Antibody mutants against a DUF4318 domain-containing protein from Eubacteriales

Target sequence: MKKELIIFQDTHPKNQTEIKKSIEHFCREHSLEYRFLPQKGAVCFYMDGEFYKTKIEKETLDGPAYWMIRCQCQPRAAKA

Starting antibody Fv, with VH and VL each numbered sequentially: VH: EVQLVESGGGLVQPKGSLKLSCAASGFVFSYSVMNWVRQAPGKGLEWVARINDKSFNYVTYYADSVKDRFTISRDDSQSMLYLQMNNLKTEDTAMYYCVRGNHAYWGQGTSVTVSS VL: DIQMTQSPASLSASVGETVTITCRASGNINGNLAWFQQKQGKSPQLLVYNAYRLDDGVPSRFSGSGSGTQYSLKINSLQPEDFGSYYCQHNIKGIYTFGGGTKLEIK

Predicted starting complex, target first:
Amino acid sequence: MKKELIIFQDTHPKNQTEIKKSIEHFCREHSLEYRFLPQKGAVCFYMDGEFYKTKIEKETLDGPAYWMIRCQCQPRAAKA
Amino acid sequence: EVQLVESGGGLVQPKGSLKLSCAASGFVFSYSVMNWVRQAPGKGLEWVARINDKSFNYVTYYADSVKDRFTISRDDSQSMLYLQMNNLKTEDTAMYYCVRGNHAYWGQGTSVTVSS
Amino acid sequence: DIQMTQSPASLSASVGETVTITCRASGNINGNLAWFQQKQGKSPQLLVYNAYRLDDGVPSRFSGSGSGTQYSLKINSLQPEDFGSYYCQHNIKGIYTFGGGTKLEIK
């Protein structure tokens, strides 16, 4: 259903810790369950049973440019 | 810089009405959950109402104490949050804060006094 | 609905002391708890979220802990700027609940 979720950032999220903090705040705000995967590179997480992969983007929407975390819903992961 | 500026507070009689406004800047308002929180003089914090962002269909939530009397609304094109308060009671006397829900950003508050 | 009971309601302490403020939830909140500081005449400010994580810029003398229904905020080596009121907060399904507050006063 929802293919993407966008979390706007006040500042550039420069590392996994900052990205995870932003996702935690968002999930708490919306009362969503979440679980991060322990991995290097792009932050990946489950939210209410769906799997998300993140990408950091810069966007201009209503004036100055804003950073965002684009969370793209993935198909259910196949068994390795 | 994130800024939240409340206005519209004042003195009002019981059963009266008042509309509070909050002007937001420094962030993408249309993608932010917004709240009103109040604090009666010398008392603790009380959450009043919440309105979700457009990604969550602007769903609204209210504390039981204000349900059916207060209406939270927003205008994303103007980056404004509102609280329409009807049938006011003396226990509604408080400082009212505009609060951005994604981060703990609070405005300076606007004072509402409900008194005969 | 989850009720939040915060204690003590009032606390007197001297600069340099260590204090602990407690928040109890009526049901398991799984670490979904924040702590706010409000200095007199000012708006509240976030200190701790997810029970233990300090918000950016919060001094390390603050720490949060707890799990299940019992949570605490500890302030080591109190400074003059730490006096004020403290509130715990829980969020469930978009409904926020604040504790009753703790007023921390200079002795």

All structures here, and all gains, losses and neutral effects, are computed estimates rather than measurements.

Problem. The starting design is the incumbent. What happens with VH Val33 to Leu in CDR-H1 and VH Gly101 to His in CDR-H3?

Solution. Computed binding goes down. Val33 rests against the target's helical Glu29 and His30, and Gly101 grazes Glu29. Larger side chains may crowd this helix, but the mutant cannot be placed reliably enough to tell.

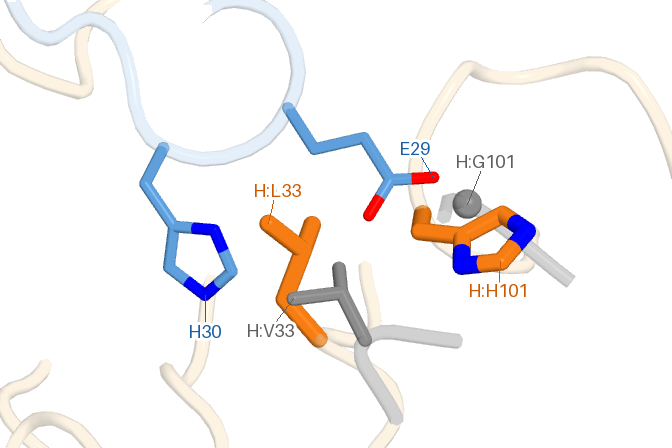
VH Val33 to Leu and Gly101 to His, with old side chains gray, new ones orange and target Glu29 and His30 blue. Only one of the repeated predictions is pictured each time, with dashes for its possible hydrogen bonds; the text follows the consensus of the predictions, so the two can differ.

Problem. How does the design fare with VH Tyr31 to Trp in CDR-H1 and VL Tyr49 to Ser in the framework?

Solution. It is predicted to bind worse. Tyr31 lies against target Phe8 and Leu61, and Tyr49 against target His25. Trp adds bulk while Ser removes a ring; either could spoil the fit, and the new contacts are uncertain.

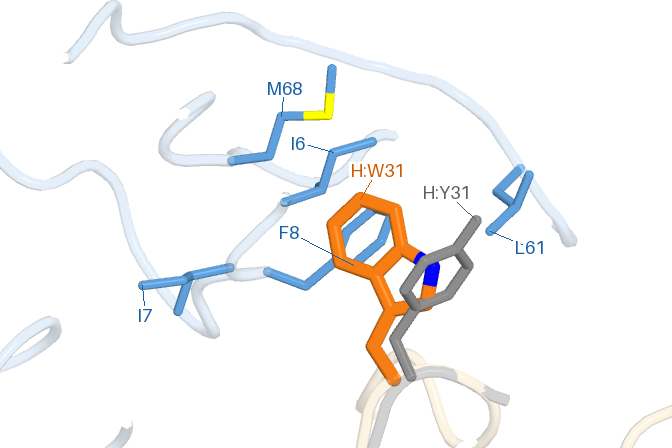
VH Tyr31 to Trp, overlaid on the incumbent's pose near target Ile6, Phe8 and Leu61.

Problem. What follows from VH Gly26 to Asp in CDR-H1 and VL Asn91 to Asp in CDR-L3?

Solution. The predicted effect is negative. Gly26 skirts target Asp10 and Tyr66, while Asn91 hydrogen-bonds to the backbone of target Arg28. No dependable pose emerges, but both mutations plausibly bring negative charge near target acids, Asp10 and Glu29.

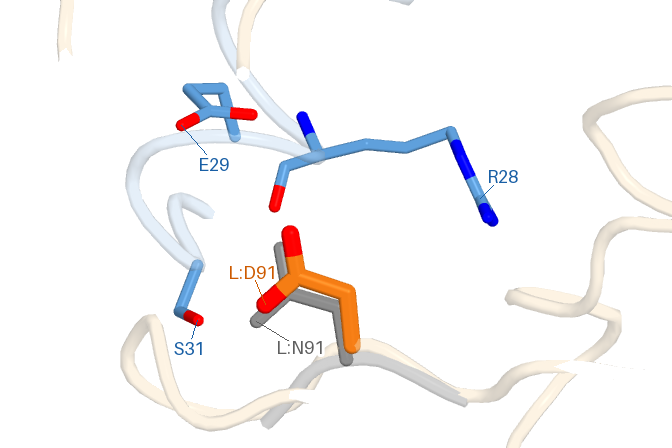
VL Asn91 to Asp, overlaid on the incumbent's pose near target Arg28, Glu29 and Ser31.

Problem. What is the effect of VH Tyr31 to Asn with VL Tyr49 to Pro?

Solution. The pair is predicted to impair binding. It removes the rings that meet target Phe8, Leu61 and His25, and proline may also distort the framework. With the mutant's placement unresolved, both explanations remain tentative.

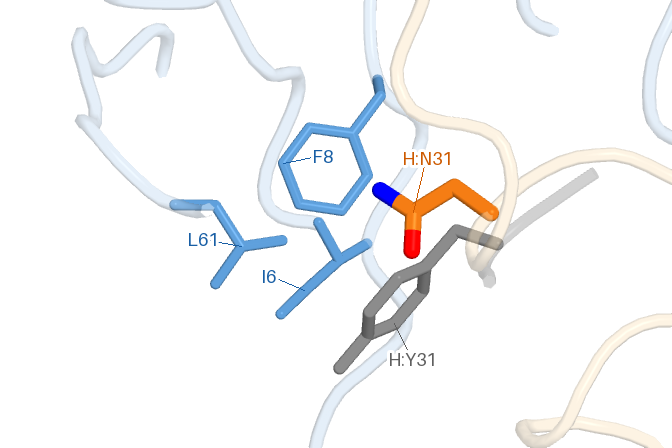
VH Tyr31 to Asn, overlaid on the incumbent's pose near target Ile6, Phe8 and Leu61.

Problem. What comes of VH Val28 to Ile in CDR-H1, VH Ser55 to Gln in CDR-H2 and VL Gly31 to Lys in CDR-L1?

Solution. Predicted binding is much stronger, and this mutant becomes the incumbent. Ser55 has no stable contact, whereas Gln55 lies along the target's strand residues Leu5 and Ile6, hydrogen-bonding to the Ile6 backbone and, through its own backbone, to Lys2. Ile28 keeps valine's contacts with target Phe8 and Tyr66 but loses Leu61. Lys31 gives up glycine's faint touch on target Arg28. Elsewhere, VH Phe56 gains target Leu5, while VL Asn50 and Lys93 lose hydrogen bonds. Glutamine's longer reach is a plausible cause of the gain, though no mutant isolates it.

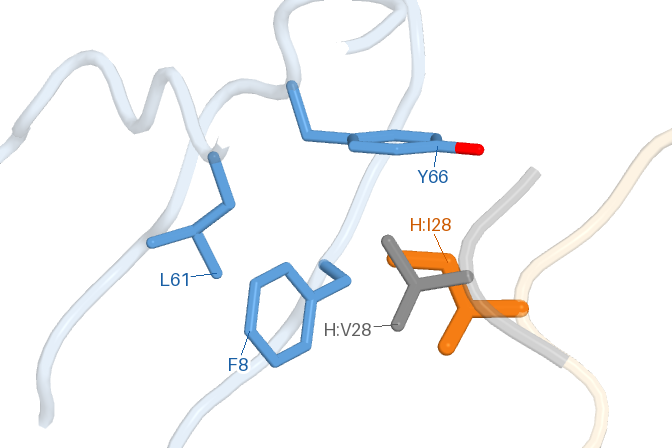
VH Val28 to Ile beside target Phe8, Leu61 and Tyr66.

Problem. What do VH Asn102 to Tyr and VH His103 to Gln, both in CDR-H3, do?

Solution. Computed binding goes up, and both mutations are carried forward. Asn102 leans on target Glu29; Tyr102 instead nestles against Ile7, His25 and Phe26 and hydrogen-bonds to Gln9. A large ring with a polar tip seems suited to this spot between strand and helix. Gln103 meets target Gln9 and Asp10, where histidine has no lasting contact. VL Asn30 and Asn32 also gain hydrogen bonds to target Arg28, although VH Asp53 loses its bond to His30.

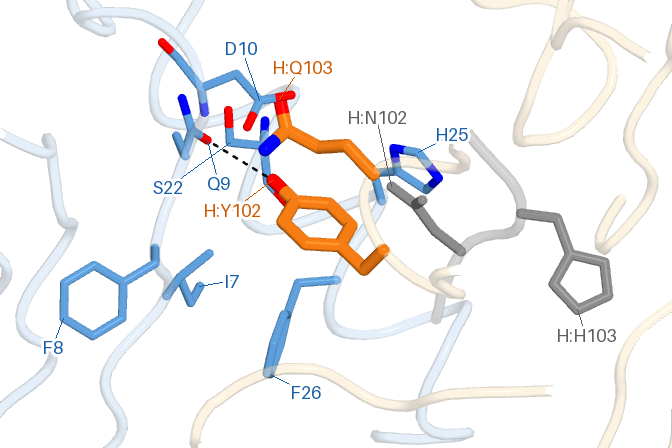
VH Asn102 to Tyr and His103 to Gln near target Ile7, Gln9, Asp10, His25 and Phe26, with the old binder overlaid on the new pose.

Problem. How does VH Phe27 to Tyr in CDR-H1, together with VL Tyr49 to Asn, compare with the incumbent?

Solution. It is predicted to bind far worse. Position 27 merely shifts a marginal contact from target Tyr66 to Asp10, and Asn49 still meets His25. However, VL Asn32 and Asn50 lose contacts with target Arg28, and VL Asn91 loses a hydrogen bond to Glu29. The smaller residue 49 may support this patch less well, though the direct contacts explain little.

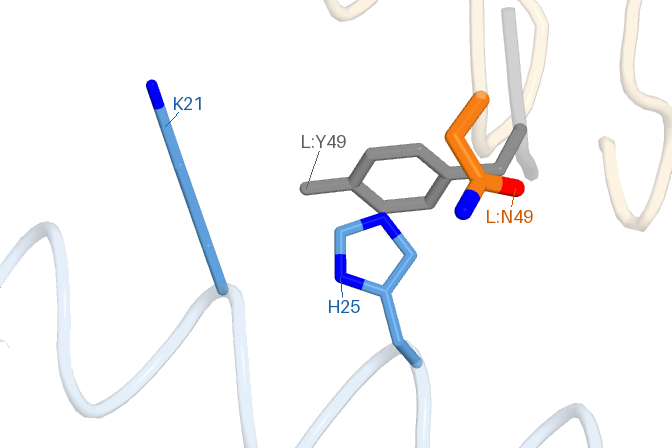
VL Tyr49 to Asn beside target Lys21 and His25.

Problem. What results from VH Tyr102 to Leu with VL Asn50 to Lys in CDR-L2?

Solution. Computed binding goes down sharply. Leu102 only brushes target Arg28, abandoning tyrosine's site between strand and helix. Lys50 trades asparagine's close contact with Arg28 for a glancing one, perhaps through charge repulsion. The salt bridge from VH Arg100 to target Asp10 also disappears.

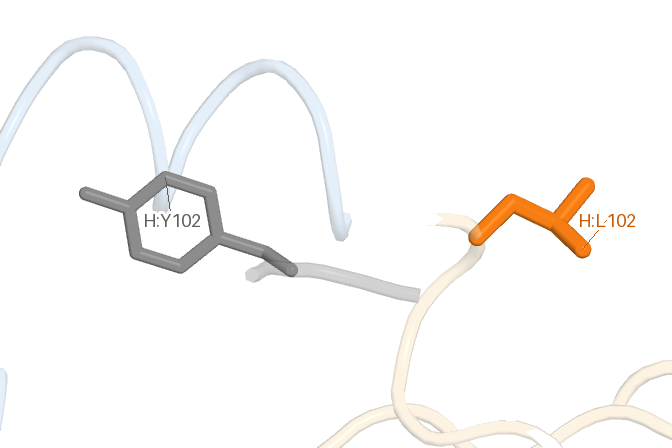
VH Tyr102 to Leu, with the old binder overlaid on the new pose and no target residue close enough to draw.

Problem. What happens with VH Tyr102 to Gly, VL Asn30 to Ser in CDR-L1 and VL Tyr96 to Ala in CDR-L3?

Solution. Predicted binding is weaker, and the pose shifts. Gly102 replaces the ring's contacts with a backbone hydrogen bond to target Arg28. Ser30 and Ala96 lose their predecessors' hydrogen bonds to Arg28 and Glu29, respectively. VH Val33 gains a hold on Glu29, but VH Tyr31 and Gln55 slip off target Ile6, suggesting a looser grip on the strand.

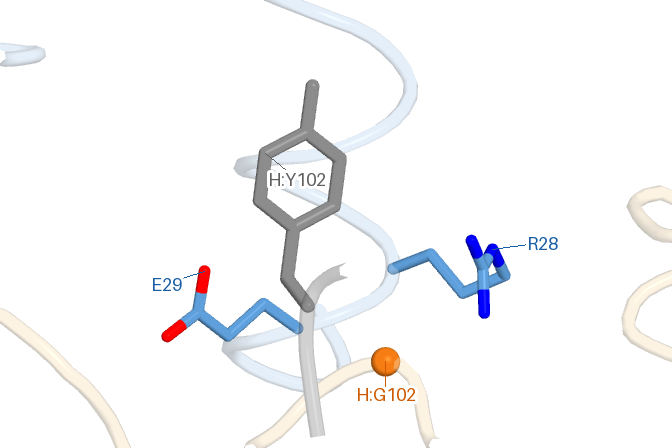
VH Tyr102 to Gly near target Arg28 and Glu29, with the old binder overlaid on the new pose.

Problem. What is the effect of VL Asn91 to Gln with VL Tyr96 to Lys?

Solution. The predicted effect is negative. Both original residues hydrogen-bond to target Glu29. Gln91 bonds to the backbone of Arg28 and Glu29 and to Ser31, and Lys96 forms a salt bridge with Glu29. These attractive-looking contacts do not explain the loss; immobilizing flexible side chains and stripping water from lysine may cost more than they return.

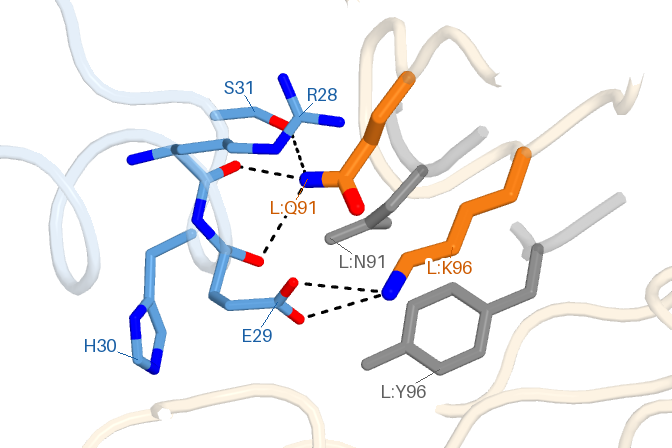
VL Asn91 to Gln and Tyr96 to Lys beside target Arg28, Glu29, His30 and Ser31.

Problem. What follows from VH Phe56 to Asp in CDR-H2, with VL Asn50 to Tyr and VL Asp56 to Leu in CDR-L2?

Solution. These mutations are predicted to impair binding severely. Phe56 sits among target Lys2, Leu5, Phe26, His30 and Leu32, a largely hydrophobic site that should suit a carboxylate poorly. Asn50's contact with target Arg28 is also at stake, whereas Asp56 hardly reaches Thr11. The mutant's own contacts cannot be trusted.

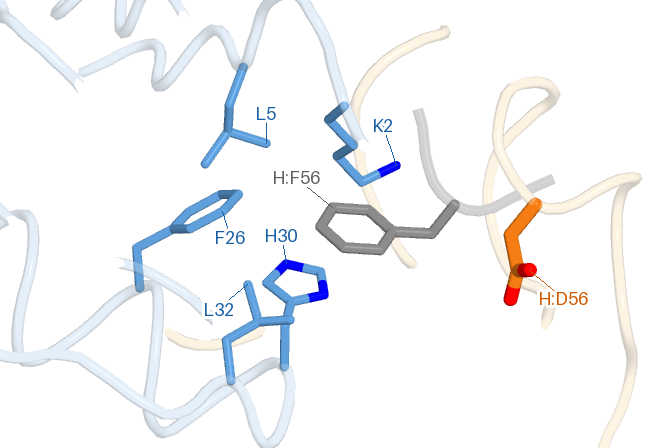
VH Phe56 to Asp, overlaid on the incumbent's pose near target Leu5, Phe26, His30 and Leu32.

Problem. How does the design respond to VH Ile28 to Phe with VL Lys31 to Trp?

Solution. The predicted effect is roughly neutral, so the incumbent stays. Phe28 keeps target Phe8 and exchanges Tyr66 for Leu61. Trp31 makes a backbone hydrogen bond to target Arg28, which lysine only grazes. Both positions seem to tolerate rings, though opposing effects could be cancelling.

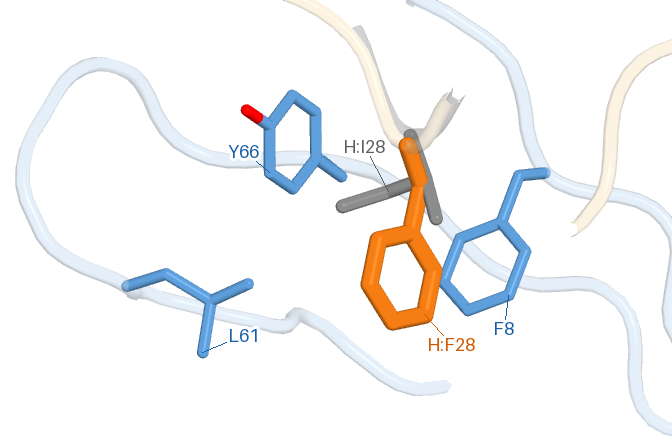
VH Ile28 to Phe beside target Phe8, Leu61 and Tyr66.

Problem. What comes of VH Phe27 to Pro with VL Tyr96 to Gln?

Solution. The mutant is predicted to bind worse. Pro27 settles against target Phe8 and Tyr66, improving on phenylalanine's faint contact, but Gln96 fails to keep tyrosine's hydrogen bond to Glu29. VH Tyr102 loses its bond to target Gln9, and VL Asn30 and Asn32 lose theirs to Arg28. New contacts, including a salt bridge from VL Asp56 to target Lys21, apparently do not compensate.

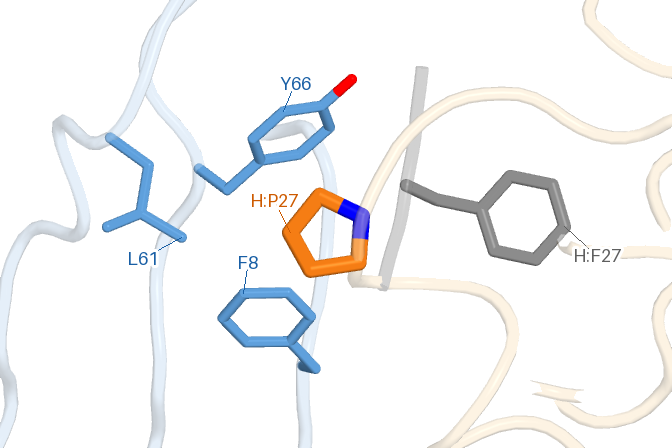
VH Phe27 to Pro near target Phe8, Leu61 and Tyr66, with the old binder overlaid on the new pose.

Problem. What do VH Phe56 to Val and VH Gln103 to Ser do together?

Solution. Predicted binding is much weaker, with no reliable pose. Valine is hydrophobic but probably too small for phenylalanine's site around target Leu5, Phe26 and Leu32. Serine may likewise fall short of glutamine's partners, Gln9 and Asp10.

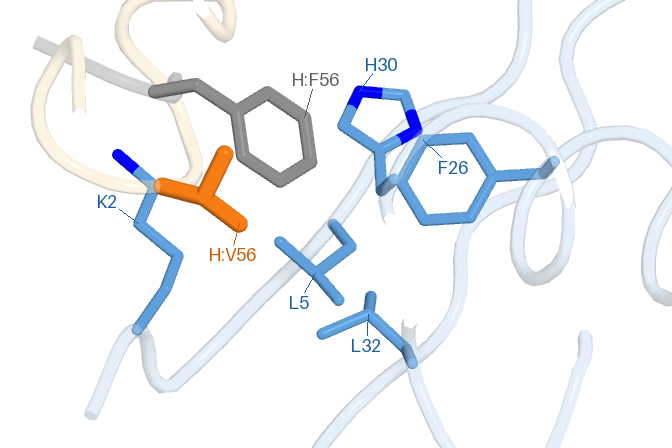
VH Phe56 to Val beside target Lys2, Leu5, Phe26, His30 and Leu32.

Problem. What results from VH Tyr31 to Leu with VH Phe56 to Ser?

Solution. Computed binding goes down steeply, and the placement is again uncertain. The mutant gives up the Tyr31 ring, now against target Ile6 and Phe8, and the Phe56 ring by Phe26. Large predicted losses accompany Asp, Val and Ser at VH 56, suggesting that its ring matters, although other mutations are present each time.

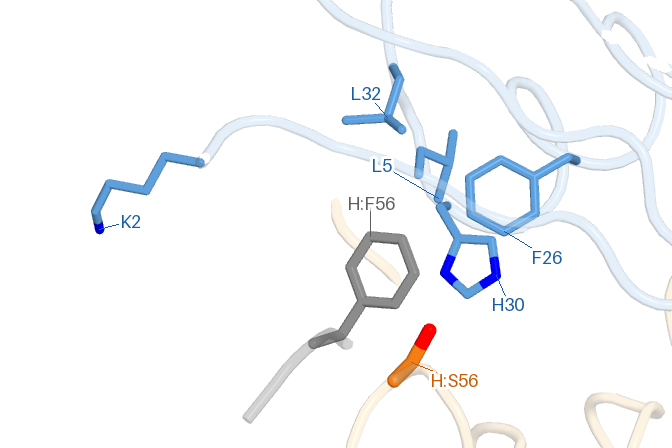
VH Phe56 to Ser beside target Lys2, Leu5, Phe26, His30 and Leu32.

Problem. What happens with VH Ser32 to Leu in CDR-H1 and VL Asp55 to Glu in CDR-L2?

Solution. The pair is predicted to improve binding and is kept. Leu32 reaches target Phe8, where serine makes no stable contact; neither acid at VL 55 engages the target. VH Phe27 also gains Phe8, VH Tyr31 trades Phe8 for Met68, and VH Asp53 regains its bond to His30, while VL Asn91 loses one to Glu29. Better hydrophobic cover of Phe8 is a likely contributor, though untested alone.

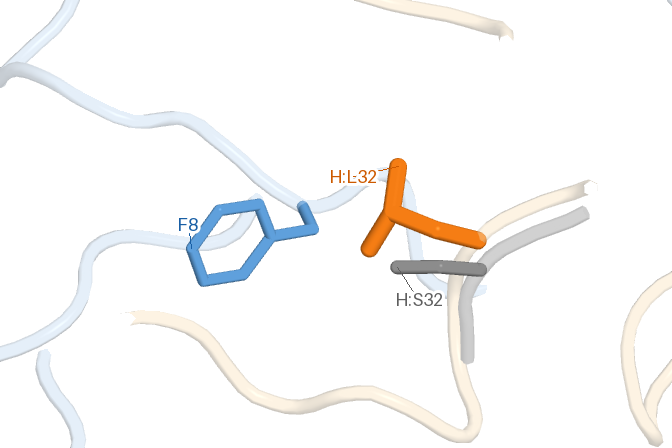
VH Ser32 to Leu beside target Phe8.

This mutant is the best overall, with a confidently modelled interface and far stronger predicted binding than the start. It carries VH Ile28, Leu32, Gln55, Tyr102 and Gln103, and VL Lys31 and Glu55.

Final sequence: VH: EVQLVESGGGLVQPKGSLKLSCAASGFIFSYLVMNWVRQAPGKGLEWVARINDKQFNYVTYYADSVKDRFTISRDDSQSMLYLQMNNLKTEDTAMYYCVRGYQAYWGQGTSVTVSS VL: DIQMTQSPASLSASVGETVTITCRASGNINKNLAWFQQKQGKSPQLLVYNAYRLEDGVPSRFSGSGSGTQYSLKINSLQPEDFGSYYCQHNIKGIYTFGGGTKLEIK

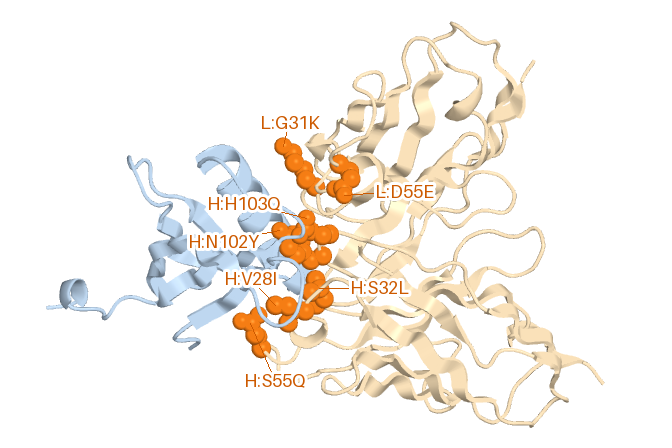
The whole final complex, with the target pale blue, the binder pale orange and side chains that differ from the start as orange spheres.

The predictions favor a binder that holds the target's strands and helix together. On the strands, they favor hydrophobic VH 27, 28 and 32 around target Phe8, VH Tyr31 against Ile6 and Met68, and long, neutral polar residues at VH 55 and 103 that reach the target backbone. Between strand and helix, they favor aromatic rings: VH Phe56 by target Leu5, Phe26 and Leu32, and VH Tyr102 by Ile7, Gln9 and His25.

Along the helix, the favored design has VL Tyr49 on target His25, neutral VL asparagines around Arg28, and VL Tyr96 bonded to Glu29. Salt bridges link VH Arg50 to Glu29, VL Arg53 to Glu24 and VH Arg100 to the loop residue Asp10.

With the caution that every mutant combines changes, the predictions argue against replacing those rings, enlarging VH 33 and 101 together, or adding charge at VH 56 or VL 50, 91 and 96.